# Reading a nanobody interface through its substitutions

The target is chitinase domain-containing protein 1 from Strongyloidea, possibly a single domain of it.

Target sequence: MVQTGGETVEMLLEMLLSWGHAFRKQNLQIILPVGPPLGPDNRPTGMFTTGHFLILSQNIDYIQIMTYDYSVGDKQGVAPYDWVERSVEAVISRAKDYSGQLMVGINHYGYEYSSKSIQALNFDKYLELLKKDENKLEWDPNSKEHYLVTGSSKVYYPSLTSIEMRLNIARKYKTGAAIWDFGQGLNYFTQLL

Starting nanobody, numbered sequentially along the chain: QVQLQESGGGLVQAGGSLRLSCAASGRTLRVNLRGWFRQAPGKEREFVAAINLLLGNTKYVDSVKGRFTISRDNSKNTVYLEMNSLKPEDTAVYYCGAGRLVLSGLSEEDYYDYWGQGTQVTVSS

Modelled complex:
Amino acid sequence: MVQTGGETVEMLLEMLLSWGHAFRKQNLQIILPVGPPLGPDNRPTGMFTTGHFLILSQNIDYIQIMTYDYSVGDKQGVAPYDWVERSVEAVISRAKDYSGQLMVGINHYGYEYSSKSIQALNFDKYLELLKKDENKLEWDPNSKEHYLVTGSSKVYYPSLTSIEMRLNIARKYKTGAAIWDFGQGLNYFTQLL
Amino acid sequence: QVQLQESGGGLVQAGGSLRLSCAASGRTLRVNLRGWFRQAPGKEREFVAAINLLLGNTKYVDSVKGRFTISRDNSKNTVYLEMNSLKPEDTAVYYCGAGRLVLSGLSEEDYYDYWGQGTQVTVSS
Repeated sequence: MVQTGGETVEMLLEMLLSWGHAFRKQNLQIILPVGPPLGPDNRPTGMFTTGHFLILSQNIDYIQIMTYDYSVGDKQGVAPYDWVERSVEAVISRAKDYSGQLMVGINHYGYEYSSKSIQALNFDKYLELLKKDENKLEWDPNSKEHYLVTGSSKVYYPSLTSIEMRLNIARKYKTGAAIWDFGQGLNYFTQLL
Repeated sequence: QVQLQESGGGLVQAGGSLRLSCAASGRTLRVNLRGWFRQAPGKEREFVAAINLLLGNTKYVDSVKGRFTISRDNSKNTVYLEMNSLKPEDTAVYYCGAGRLVLSGLSEEDYYDYWGQGTQVTVSS
């Protein structure tokens, strides 16, 4: 991982570049997940920048930005569309020749937001909630995500529509896409591949 | 994939100057390490100077510091070695090398994947 205010960033970058060199000598590739460049306030996190991307892309095959888990303490969604797009743009705008080495991270899980807790859930749990007639499926026009209203809770979970929209961000900026986490949404995922 | 072509070698009197050029062509994206190495007769190839094209930092072997300068012209995809105050012990075939970037170890030959054919520099006493 490339970031943190308390770490020697240059030493971490050097180590990662040396790993990329070593793996390439053995005909292996590295895909490196990194934190997002923008926080919930759309301001730079300082933990991953275009400069980091340019350096890492020299020897790391693919860099996946973790454009999900937007705010685990907030009801604003898991991967709001505008935040995902702005994050991709922030990395790529000065590095367009390297866009093919960036992967947009896409979540294949959801969160249940209640007054007492925020809990991750997998597809099986979401399907159970979705089957109940009293639960209402709605579209969040701000985050461009579907959510399920269940009593006093909201459950944000990827839909085919929301995933396709994030894939269109990858197409627009000529990046790749990477799914987190394989197996939790396998049947749902394969409908889009 | 990357082709390197050296030029600018020749015969020069001690104390003189030469400028070597290394033009790169082909797939040079991510190939941002450039270096000069030299090999005198009967000796192993040794590091002379390197530049990191992304960050701009350079490294020199001690014996050439203050006399040699590595530089670049990105518009021509070319790096240069300006050699001043030449000595007979600088006589060698000079090779341009290129590779993917490292932050340290610019002098490590293992990081250079592409090489030119070499250009002869001869310094007469």

All structures and binding effects described here come from computer modelling, not from measurement.

## Trial 1: R30K, N32K, R100T and Y111G

With these four substitutions, the nanobody is predicted to bind far worse. In the parent sequence, CDR1's Arg30 lies against the target's Gln58, Tyr98 and Gln101, and Asn32 hydrogen-bonds to Gln58. In CDR3, Arg100 and Tyr111 rest on the target's Arg24 and His21, respectively. The variant has no reliable binding pose, and no single change can be blamed.

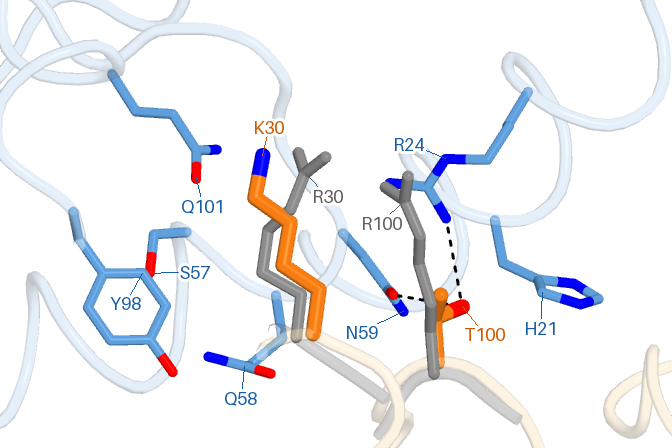
R30K and R100T near the target's Arg24, Gln58 and Tyr98, with old side chains in gray, new ones in orange and target residues in blue. These views use one predicted model apiece and draw its polar contacts as dashes; the discussion ignores those that don't recur across predictions.

## Trial 2: L101F and D110G

This CDR3 pair reduces predicted binding. Phe101 retains leucine's contact with the target's Gln58 and its backbone hydrogen bond to Asn59, and also reaches Leu17 and Ile55. Gly110, however, loses aspartate's hydrogen bond to the target's His21. That loss, or glycine's flexibility, may outweigh the extra packing, though the phenylalanine could itself be unfavorable.

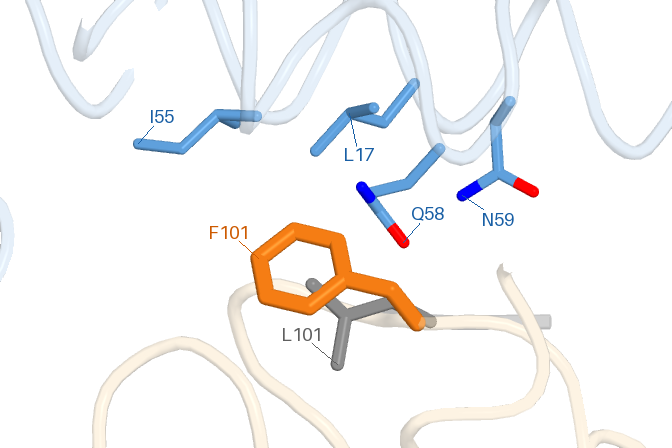
L101F beside the target's Leu17, Ile55, Gln58 and Asn59.

## Trial 3: L54V and L101F

The predicted effect of combining L54V with L101F is strongly negative. The binder's Leu54, in CDR2, normally sits against the target's own Leu54, Ile55 and Gln58, and Leu101 also touches Gln58. Shortening one side chain while enlarging the other may spoil their shared fit, but the model finds no dependable pose to inspect.

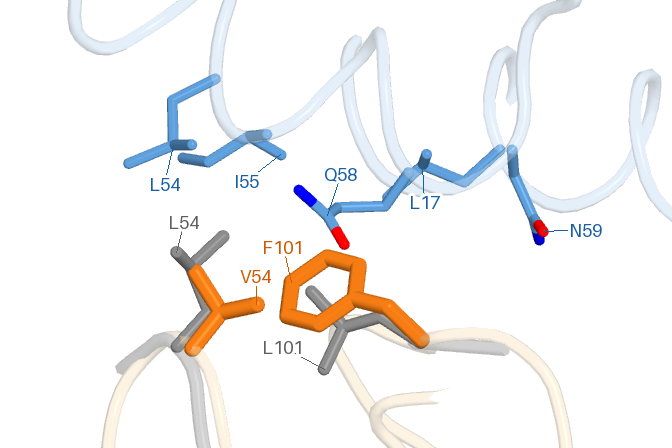
L54V and L101F around the target's Leu54, Ile55 and Gln58.

## Trial 4: R30I

Predicted binding is essentially unchanged by R30I. Isoleucine keeps arginine's contact with the target's Tyr98 but gives up Gln58 and Gln101. Meanwhile, the binder's Leu29 gains contact with the target's Asp97 and a backbone hydrogen bond to Tyr98, while Leu55 leaves the target's Ile55. These shifts seem to cancel, suggesting that position 30 does not need a positive charge. The starting nanobody remains the parent sequence.

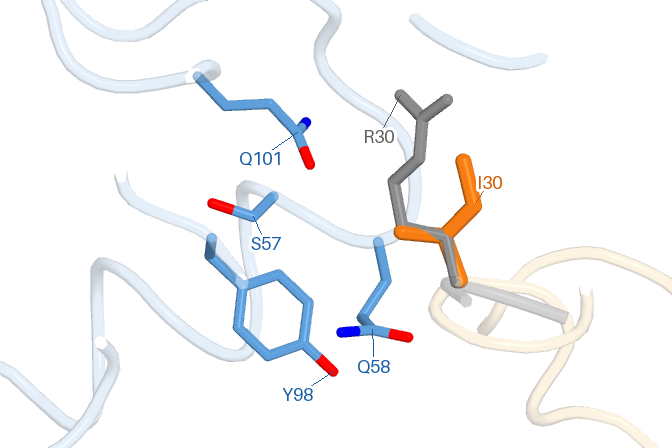
R30I with the target's Gln58, Tyr98 and Gln101.

## Trial 5: L29P, N32A, L55F and L101F

Changed at these four positions, the binder is predicted to bind much worse. The original Leu29, Leu55 and Leu101 pack against the target's Tyr98, Ile55 and Gln58, respectively. Alanine cannot make Asn32's side-chain hydrogen bond to Gln58, proline restricts the backbone, and the phenylalanines need more room. Any of these could explain why no convincing complex emerges.

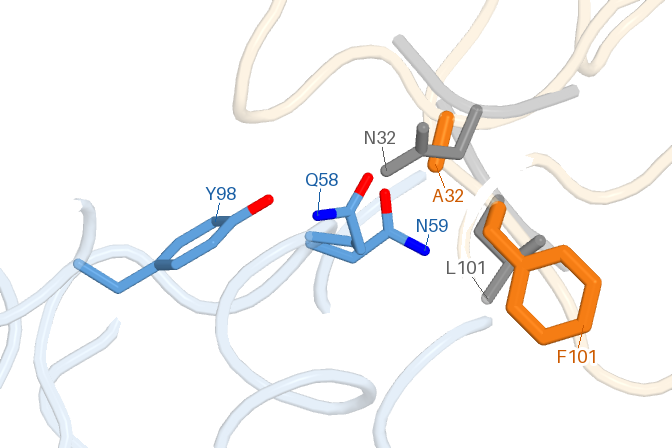
N32A and L101F near the target's Gln58, Asn59 and Tyr98.

## Trial 6: L55S

L55S sharply reduces predicted binding. The binder's Leu55 makes a hydrophobic contact from CDR2 to the target's Ile55, and with serine the pose becomes uncertain. A small polar side chain probably cannot cover this greasy patch.

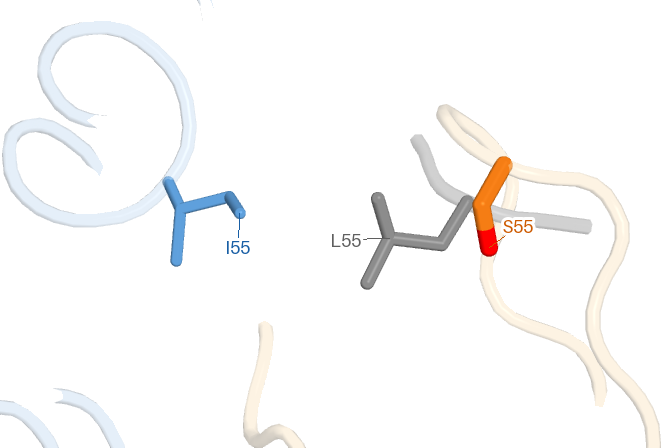
L55S opposite the target's Ile55.

## Trial 7: L103F

Phenylalanine at position 103 has a large negative predicted effect. CDR3's Leu103 nestles against Leu13, Glu14 and Leu17 on a target helix, whereas the variant finds no well-defined placement. Both side chains are hydrophobic, so the likely difficulty is the size and flat shape of the ring.

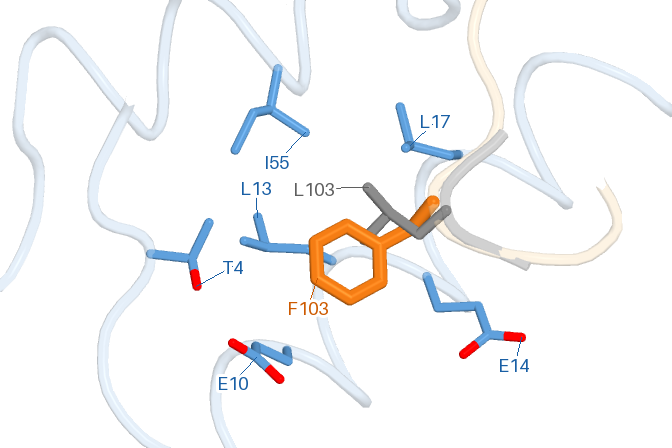
L103F among the target's Leu13, Glu14, Leu17 and Ile55.

## Trial 8: S104Y

With S104Y, predicted binding is improved. Serine at this CDR3 position hydrogen-bonds to the target's Glu14. Tyrosine instead hydrogen-bonds to Glu10 and lies against both glutamates, while the backbone of the binder's Leu103 gains a hydrogen bond to Glu14. The ring probably helps by covering the glutamates' nonpolar stems. This variant becomes the parent sequence.

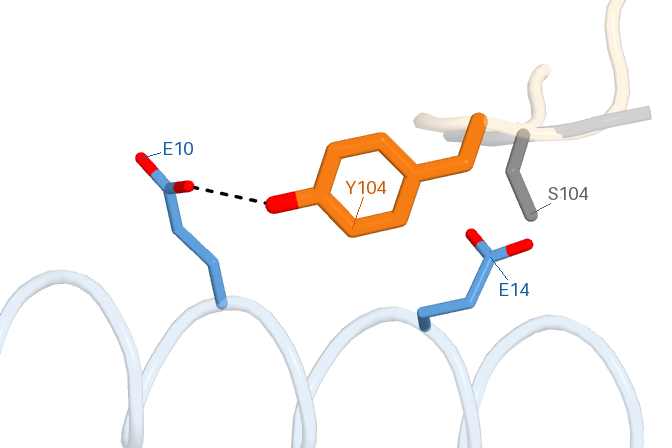
S104Y alongside the target's Glu10 and Glu14.

## Trial 9: R30H, L101M, V102W and Y104F

Together, these substitutions are predicted to bind better than the parent sequence. Arg30, which in that parent touches the target's Tyr98 and Gln101, gives way to a histidine that packs against Gln58 and Tyr98 and hydrogen-bonds to Gln101 and the Ser57 backbone. Val102 only grazes the target's Glu14 and Leu17, but tryptophan spreads across both, plus Ser18 and His21.

Met101 stays on the target's Gln58 without leucine's backbone bond to Asn59. Phe104 loses tyrosine's hydrogen bond to Glu10 but packs against Glu10, Met11 and Glu14, bonding to Glu14 through its backbone. Elsewhere, the binder's Arg100 gains a hydrogen bond to the Gln58 backbone, while Asp110 loses its links to the target's His21 and Lys25.

Broader helix coverage and histidine's hydrogen bonds are plausible contributors, though no substitution is tested alone. All four carry forward.

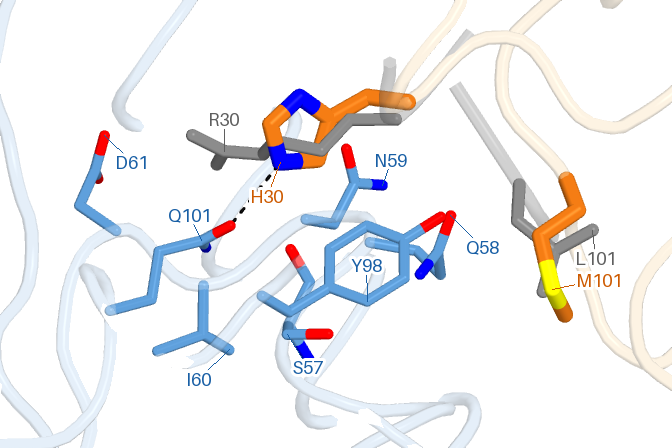
R30H and L101M near the target's Ser57, Gln58, Asn59, Tyr98 and Gln101.

## Trial 10: L103W

The L103W variant is predicted to bind far worse. The binder's Leu103 now fits among the target's Glu10, Leu13, Glu14 and Ile55, and tryptophan leaves the model without a trustworthy pose. As with phenylalanine, an aromatic ring seems too bulky for this spot.

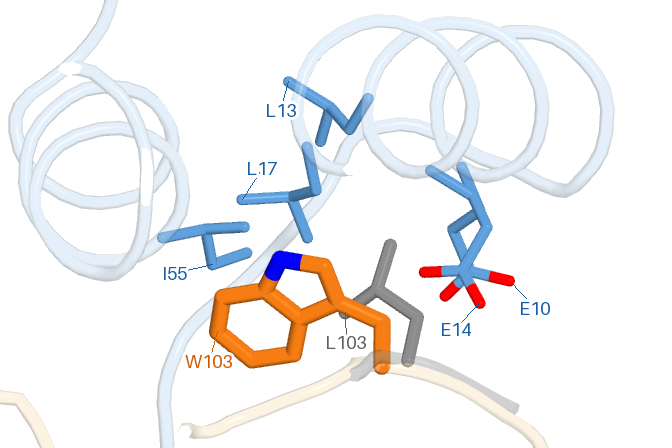
L103W laid onto the parent's pose, with the target's Glu10, Leu13, Glu14 and Ile55.

## Trial 11: R100Q

Predicted binding is greatly reduced by R100Q. The binder's Arg100 sits close to the target's Arg24, so removing its charge might seem helpful. Yet it also packs against that arginine and hydrogen-bonds to the Gln58 backbone. Glutamine yields no credible pose, suggesting that arginine's reach and hydrogen bonding outweigh any repulsion.

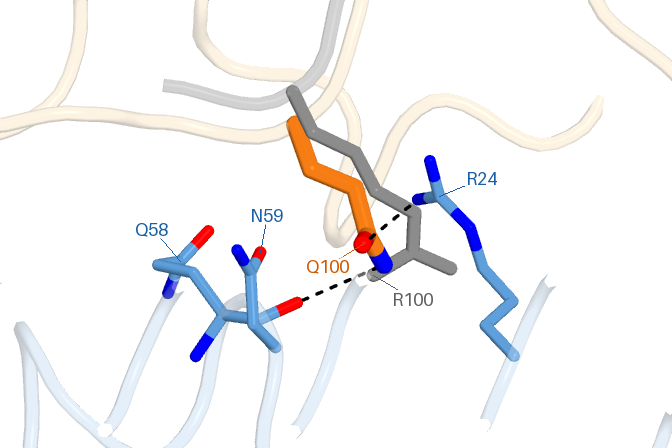
R100Q with the target's Arg24, Gln58 and Asn59.

## Trial 12: L54V

On its own, L54V has a strongly negative predicted effect. The binder's leucine packs against the target's Leu54 and Gln58, whereas valine merely brushes them and Val2. Being a carbon shorter, it probably leaves a gap. This may also have contributed in trial 3, although the parent sequence there was different.

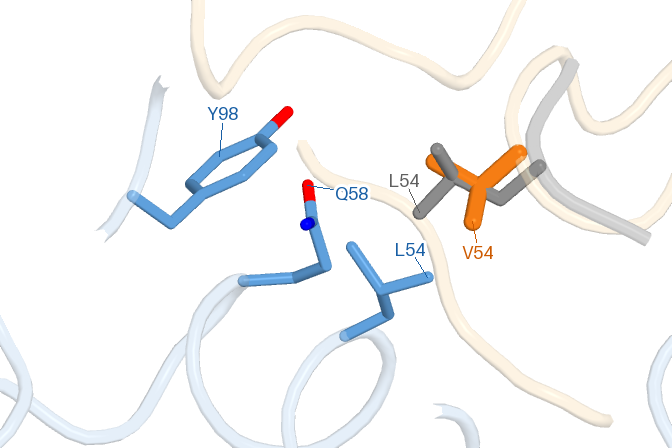
L54V facing the target's Leu54, Gln58 and Tyr98.

## Trial 13: L54I and S107D

The predicted effect of L54I with S107D is positive. Isoleucine branches like valine but has leucine's volume, and it preserves the packing against the target's Leu54 and Gln58. Neither serine nor aspartate at CDR3 position 107 makes lasting contact with the target. The contacts therefore do not explain the gain or show which substitution supplies it. Both enter the parent sequence.

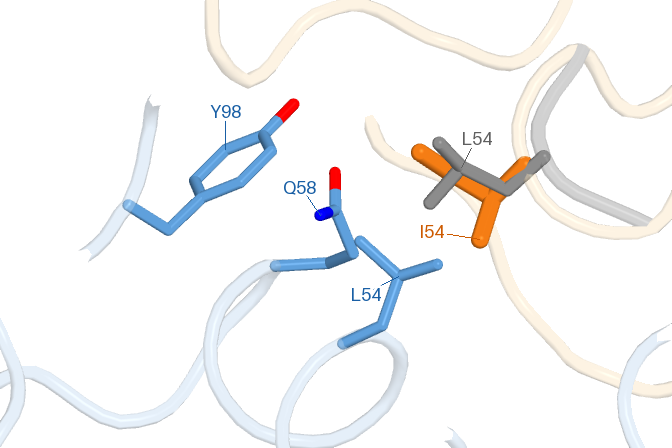
L54I facing the target's Leu54, Gln58 and Tyr98.

## Trial 14: L103T

L103T leaves predicted binding much reduced. Leucine's snug position among the target's Glu10, Leu13, Glu14 and Ile55 gives way to an unresolved pose. Threonine is smaller and more polar, so it probably underfills a site that the aromatic rings seem to crowd.

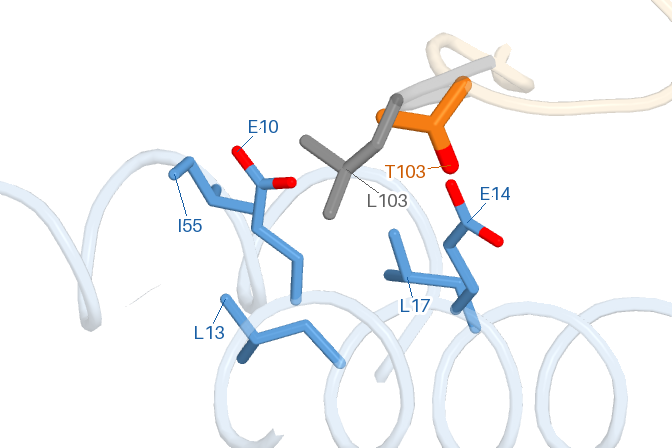
L103T among the target's Glu10, Leu13, Glu14 and Ile55.

## Trial 15: N32R and L103M

With N32R and L103M, the nanobody is predicted to bind far worse. The compact Asn32 hydrogen-bonds to the target's Gln58 and Tyr98, a geometry that the longer arginine may not match. Methionine is hydrophobic but lacks the branch that Leu103 may need against the target's Leu13 and Ile55. No reliable pose results, and either substitution could be responsible.

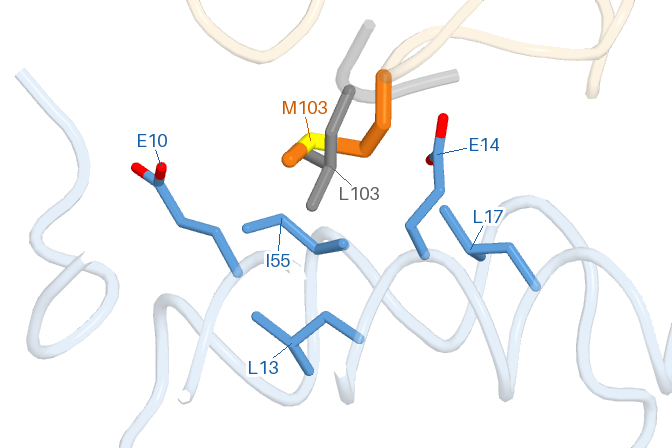
L103M laid onto the parent's pose, near the target's Leu13, Glu14, Leu17 and Ile55.

## What this target wants from a binder

The best design comes from trial 13 and is predicted to bind far better than the starting nanobody, with a confidently modelled interface. It carries R30H, L54I, L101M, V102W, S104F and S107D.

Final sequence: QVQLQESGGGLVQAGGSLRLSCAASGRTLHVNLRGWFRQAPGKEREFVAAINLILGNTKYVDSVKGRFTISRDNSKNTVYLEMNSLKPEDTAVYYCGAGRMWLFGLDEEDYYDYWGQGTQVTVSS

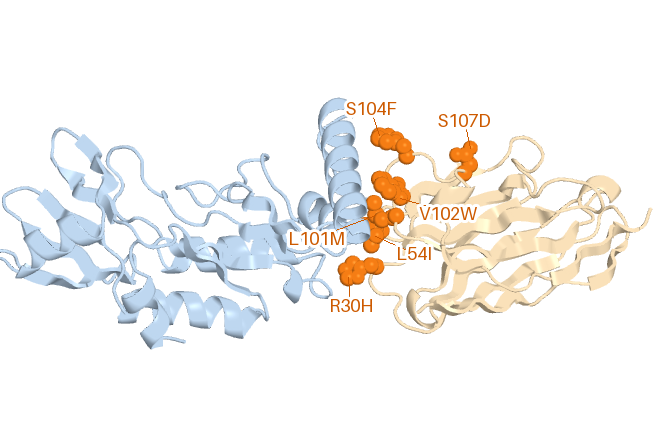
The final complex, with the target in pale blue, the binder in pale orange and side chains that differ from the start as orange spheres.

Along the target helix from Glu10 to His21, the predictions favor leucine at binder position 103, flanked by aromatic residues. A ring at 104 has direct support, while Trp102 is supported only as part of a group.

Around the target's Leu54, Ile55 and Gln58, they favor substantial aliphatic side chains: isoleucine or leucine at binder position 54, leucine at 55, and methionine or leucine at 101. The binder's Arg100 is worth keeping despite the nearby like charge. In CDR1, Leu29, His30 and Asn32 supply packing and hydrogen bonds around the target's Gln58 and Tyr98, with position 30 apparently tolerant of change.

The predictions argue against shrinking binder positions 54 or 55, replacing Arg100 with glutamine, or exchanging Leu103 for an aromatic or small polar residue.